Varying a minibinder against fission yeast Pmp20

The target is peroxisomal membrane associated protein 20 (Pmp20) from Schizosaccharomyces pombe: MVAVGSTLPKVTLWENKPEEVVEFPSQGKFIIVGVPGAFTPPCSSQVPGYIANEKQFAAKGISGIYVVAVNDVFVTKAWKKSFDGGEQSGVHFVADWNGEFTKAFDAGFDASGLLGPLRSKRYAAVVENGKVVKVFIENEVTDVDISSADKVLSSL

The starting design is a 114-residue minibinder: MRIMIEVEITDPKTGEVNEYYFQADSPERLEELLKDLMQTYKKDGVDKITVIVRADDPEKARELAELIVRIFKELGFTNIRVEIRGNEIVVLAELGSDPEELIRKAEELVRKAE

A model of the two together, with the target as the first chain:
Amino acid sequence: MVAVGSTLPKVTLWENKPEEVVEFPSQGKFIIVGVPGAFTPPCSSQVPGYIANEKQFAAKGISGIYVVAVNDVFVTKAWKKSFDGGEQSGVHFVADWNGEFTKAFDAGFDASGLLGPLRSKRYAAVVENGKVVKVFIENEVTDVDISSADKVLSSL
Amino acid sequence: MRIMIEVEITDPKTGEVNEYYFQADSPERLEELLKDLMQTYKKDGVDKITVIVRADDPEKARELAELIVRIFKELGFTNIRVEIRGNEIVVLAELGSDPEELIRKAEELVRKAE
């Protein structure tokens, strides 16, 4: 289970293109949204809420929103562009292509029956000054409920 | 059945309050989540924990409160206070034992559940 009060794993993550590394802010508040896979229906139903509420999150002191999937950067980039307003959105679509961040964050599950050997559980995490301070974990990876943008926003 | 759970854990070294938000579809899933959560914190210890649960109805809330109290007694908490308002439960628990004993009990309970 993801440990609240811990620092984030120091594992390389990517966005936009293969050479572009994501660096999480060391200070302030930001959100990580872990999803089982880009383009899947539940994940694609969840993300528009985060895009639509960027200003509301910013008003609560959230400096960035990072959607993390165990996919390569070409997939996550294409996924971002597939949403209305996605290309213009400040939401980061982050590739954990080898699943090492997800494994180190203790957020993985075996999706061998459909998606691949390691995928992310569905969760949201609020990180403040480099430490995880809130975690929202879905009961089932197909559920979009406690980790939805509305629920996370209302907790801030 | 829909059980909404919030857990607040106070870091004994810094006083920071850290929060978990869960959903469960059964009392057994709630028990599993709480035991797994306590196993996650085994090396840092836990001085104080608050569990806030919202159930479908007041009867279910009473059943869940009894379950949570039983779990925390098994884990070594001694100062357990319960407040029930309709279908919402707040359980506050404070550690009455050595942190290493709490870790050992949590490990034992997880092993028994497997």

The binder's second strand pairs with a target strand through backbone hydrogen bonds to Val133, Val135 and Ile137. Nearby, the target offers a greasy N-terminus, Met1 to Val4, and a loop containing Asn139, Asp145 and Ile146.

None of these binders has been made or tested, so all structures and outcomes are computed. Each trial mutates the baseline, meaning the best design so far.

Trial 1 combines Glu19His and Asp36Met. Glu19, on the pairing strand, forms a salt bridge with target Lys134, while Asp36, on the first helix, rests against target Met1. The pair is predicted to diminish binding sharply, leaving no reliable model of the complex. Losing the salt bridge may matter, but either mutation could be responsible.

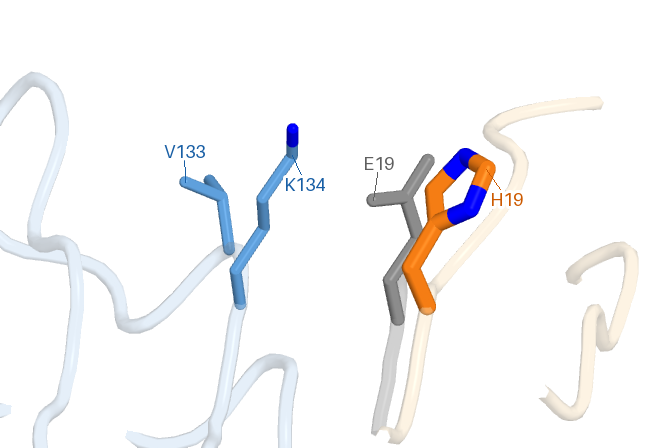
Glu19His beside target Val133 and Lys134, with the old side chain gray, the new one orange and target residues blue. In every panel, a dashed line is a polar contact in that particular model; some don't hold up in repeat predictions, and the text doesn't count them.

Trial 2 makes Met4Arg and Arg29Asn. Met4, on the first strand, grazes target Asp145 and Ile146, and Arg29, on the first helix, hydrogen-bonds to target Asn139. Predicted binding hardly moves, so the baseline stays. Asn29 keeps the hydrogen bond. Arg4 gains a salt bridge to Asp145 but sits near the target's positive Lys151, which may offset it.

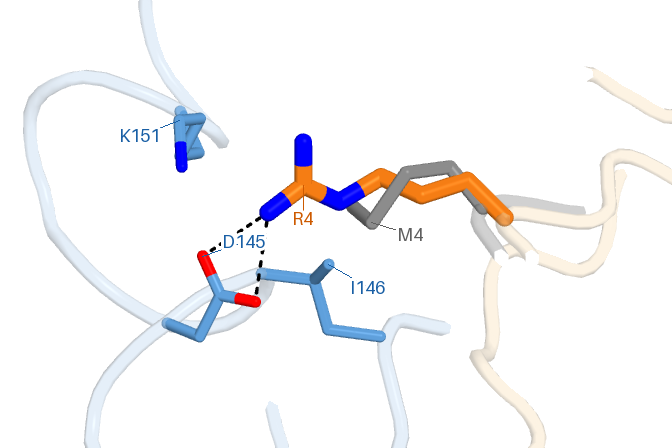
Met4Arg with target Asp145, Ile146 and Lys151.

Trial 3 pairs Ala24Met with Asp36Glu. Ala24, on the pairing strand, just reaches target Asn139, and Asp36 lies against target Met1. Together they are predicted to boost binding, and both enter the baseline. Their own contacts change little and do not explain the gain. Elsewhere, binder Ile9, Asn18 and Tyr20 pick up contacts with target Val4, Val133 and Ile137, respectively, so the interface may settle more snugly.

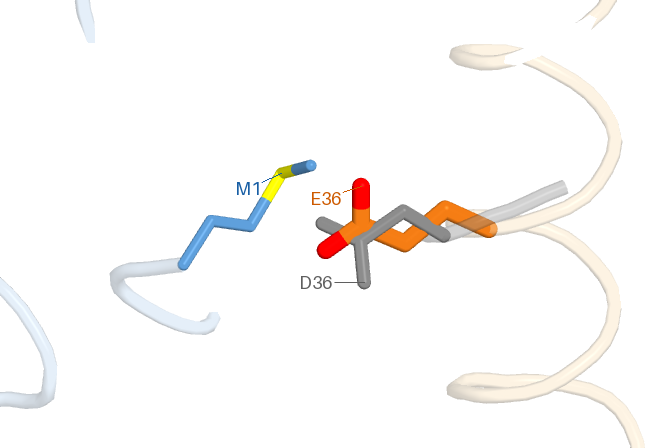
Asp36Glu beside target Met1.

Trial 4 is Phe22Arg, replacing a ring on the pairing strand that nestles against target Met1 and Ile137. This is predicted to diminish binding greatly, and the binder can no longer be placed with confidence. A charged side chain probably suits those nonpolar neighbors poorly.

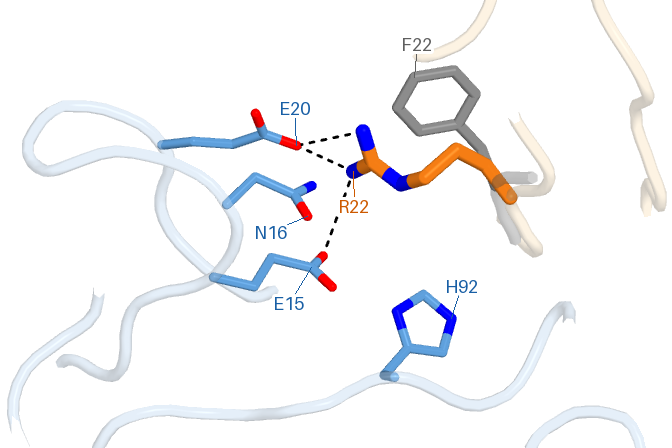
Phe22Arg, with the old binder laid onto the new pose, and target Glu15, Asn16, Glu20 and His92.

Trial 5, Phe22Gln, swaps the same ring for a neutral, polar side chain. It too is predicted to diminish binding severely, with no dependable bound structure. Charge alone therefore seems insufficient as an explanation, since both replacements give up a large hydrophobic surface.

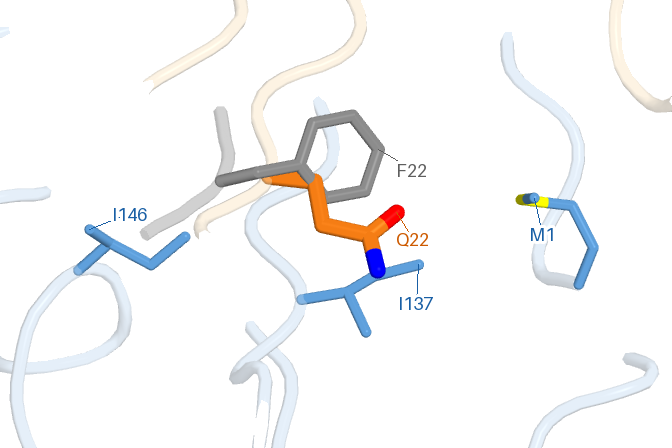
Phe22Gln with target Met1, Ile137 and Ile146.

Trial 6 applies Glu19His and Glu36Asp, changing the partners of target Lys134 and Met1. Predicted binding is much diminished, and no trustworthy arrangement emerges. The starting design docks with Asp36, so suspicion falls on His19, although this trial does not isolate it.

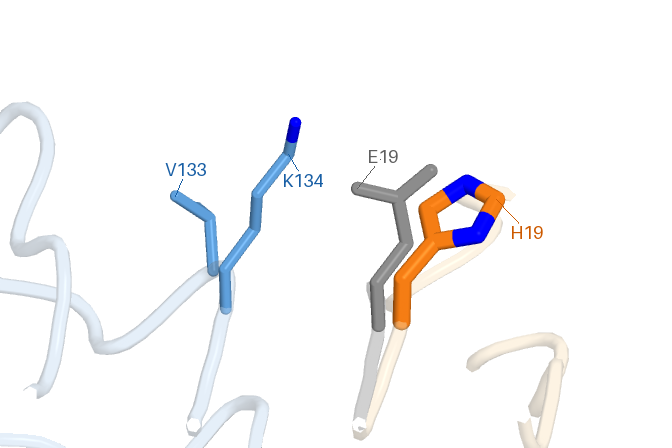
Glu19His near target Val133 and Lys134.

Trial 7 brings Tyr21Leu and Asp25Gln. Tyr21, on the pairing strand, lies across target Lys134, Phe136, Ile146 and Ser155, while Asp25, in a loop, brushes target Asn139. The combination is predicted to diminish binding steeply and yields no convincing complex. Leucine may cover this patch less well than a ring does, but the two effects cannot be separated.

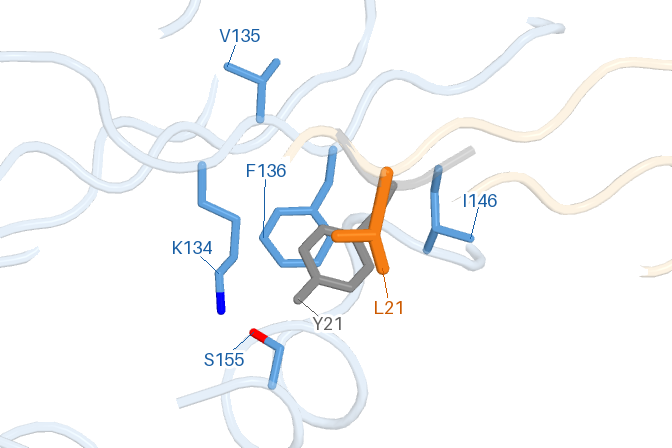
Tyr21Leu with target Lys134, Val135, Phe136, Ile146 and Ser155.

Trial 8 makes Glu19Leu alone, replacing the salt-bridge partner of target Lys134. This one mutation is predicted to diminish binding heavily, leaving the binder's position uncertain. Leucine is close to glutamate in size, which suggests that the charge or polarity is what counts.

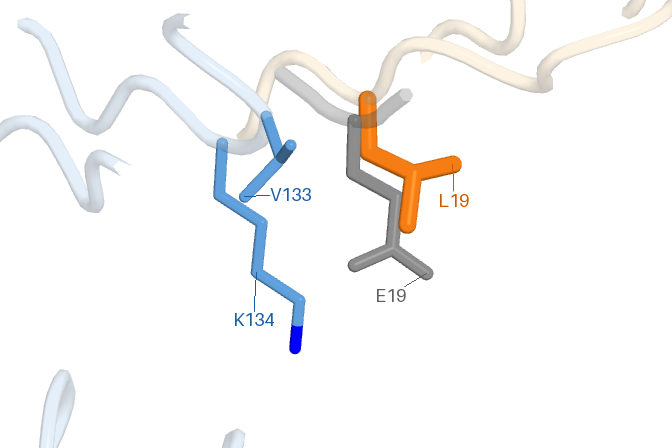
Glu19Leu beside target Val133 and Lys134.

Trial 9 combines Tyr21Phe and Gln23Asn on the pairing strand. Tyr21 covers the patch around target Phe136, and Gln23 skims target Ile137 and the following loop. The pair is predicted to boost binding and is carried forward. Phe21 keeps the tyrosine's contacts. Asn23 hydrogen-bonds to the target's Glu138, Asp145 and Asn139 backbone, and leans on its Ile146. The shorter amide plausibly fits this loop better, though neither mutation can take sole credit.

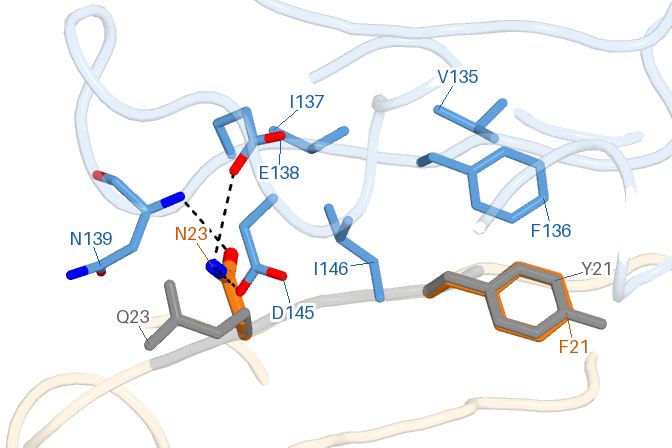
Tyr21Phe and Gln23Asn with target Val135 through Asn139, Asp145 and Ile146.

Trial 10 makes Arg29Asn by itself, shortening a side chain that hydrogen-bonds to target Asn139. Binding is predicted to stay about level, and the baseline keeps arginine. Asn29 makes only glancing contact, but binder Asp25 now hydrogen-bonds to Asn139, perhaps compensating.

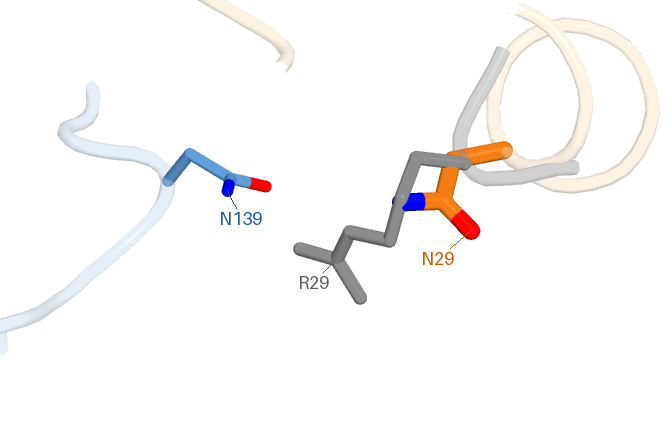
Arg29Asn beside target Asn139.

Trial 11 is Met4Tyr, at a methionine that lightly touches target Asp145, Ile146 and Lys151. The mutation is predicted to boost binding and joins the baseline. Tyr4 hydrogen-bonds to Asp145 and sits against both it and Ile146, while binder Arg2 gains a salt bridge to target Asp143. Tyrosine probably suits this mixed surface by supplying a ring and a hydroxyl without bringing positive charge near Lys151, as Arg4 does.

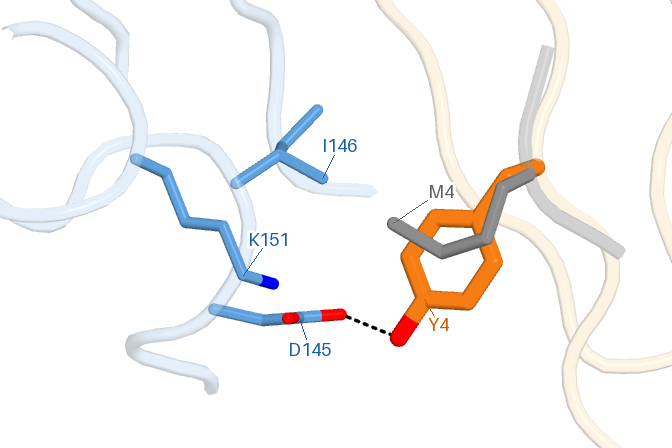
Met4Tyr with target Asp145, Ile146 and Lys151.

Trial 12, Glu19Arg, reverses the charge facing target Lys134. The swap is predicted to diminish binding. The backbone hydrogen bonds survive, but the salt bridge disappears, as does binder Tyr4's packing against target Ile146. A preference for negative charge fits every variant at position 19, although the contacts do not explain why arginine costs less than leucine.

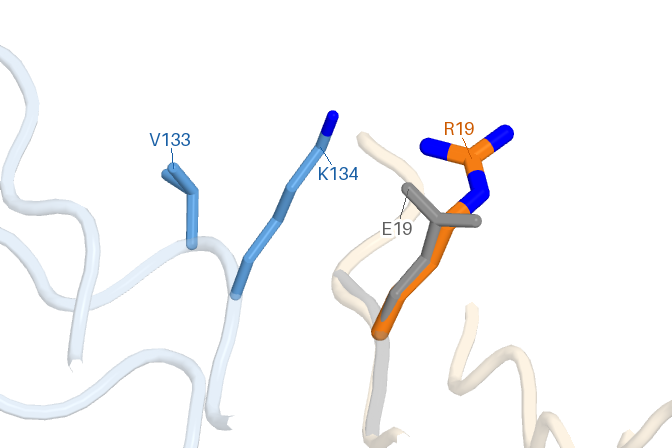
Glu19Arg near target Val133 and Lys134.

Trial 13, Phe21Trp, enlarges the ring that meets target Lys134, Phe136 and Ile146. Predicted binding is essentially unchanged, so phenylalanine stays. Trp21 preserves the strand pairing but packs only against Phe136. Its broader ring may make up for the lost contacts.

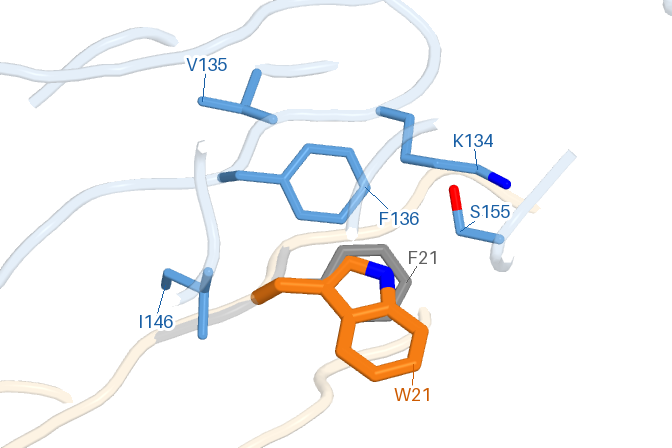
Phe21Trp with target Lys134, Val135, Phe136, Ile146 and Ser155.

Trial 14 joins Phe21Met with Glu36Trp. Phe21 occupies that same patch, and Glu36 touches target Met1. These mutations are predicted to diminish binding and are not kept. Met21 retains the strand pairing but packs against Phe136 alone. Trp36 still meets target Met1, while binder Tyr20 and Leu37 lose it. The cause could be the missing ring at position 21, crowding at position 36, or both.

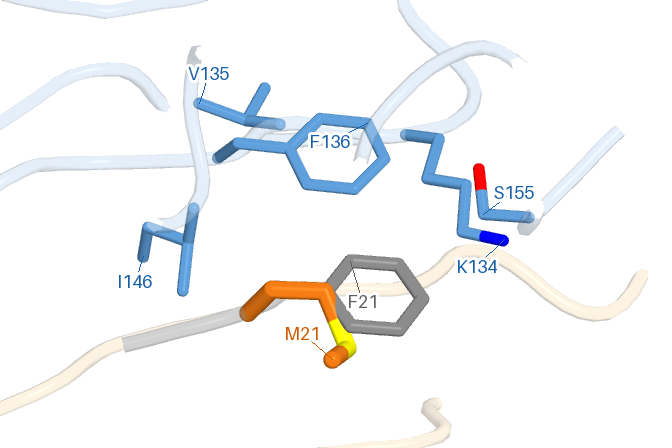
Phe21Met with target Lys134, Val135, Phe136, Ile146 and Ser155.

The best design comes from trial 11 and carries Met4Tyr, Tyr21Phe, Gln23Asn, Ala24Met and Asp36Glu. It is predicted to bind far better than the start: MRIYIEVEITDPKTGEVNEYFFNMDSPERLEELLKELMQTYKKDGVDKITVIVRADDPEKARELAELIVRIFKELGFTNIRVEIRGNEIVVLAELGSDPEELIRKAEELVRKAE

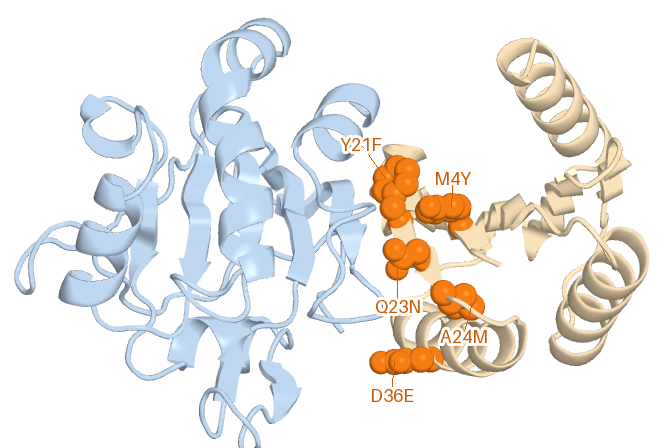
The final complex, with the target pale blue, the binder pale orange and side chains that differ from the start as orange spheres.

Against this target, the predictions favor a binder strand that pairs with target Val133 to Ile137, with binder positions 19 to 23 carrying the interface. They favor glutamate at 19 opposite target Lys134, an aromatic ring at 21 over target Phe136, and phenylalanine at 22 against target Met1 and Ile137. Binder Tyr20, never varied here, holds the target's N-terminus.

Around target Asp145, the preferred additions are neutral hydrogen-bonding side chains: tyrosine at 4 and asparagine at 23, the latter assessed only alongside Phe21. Met24 and Glu36 are likewise favored as a pair, while position 29 accepts arginine or asparagine. The predictions argue against giving up the acid at 19, putting polar or charged residues at 22 and, less certainly, replacing the ring at 21 with leucine or methionine.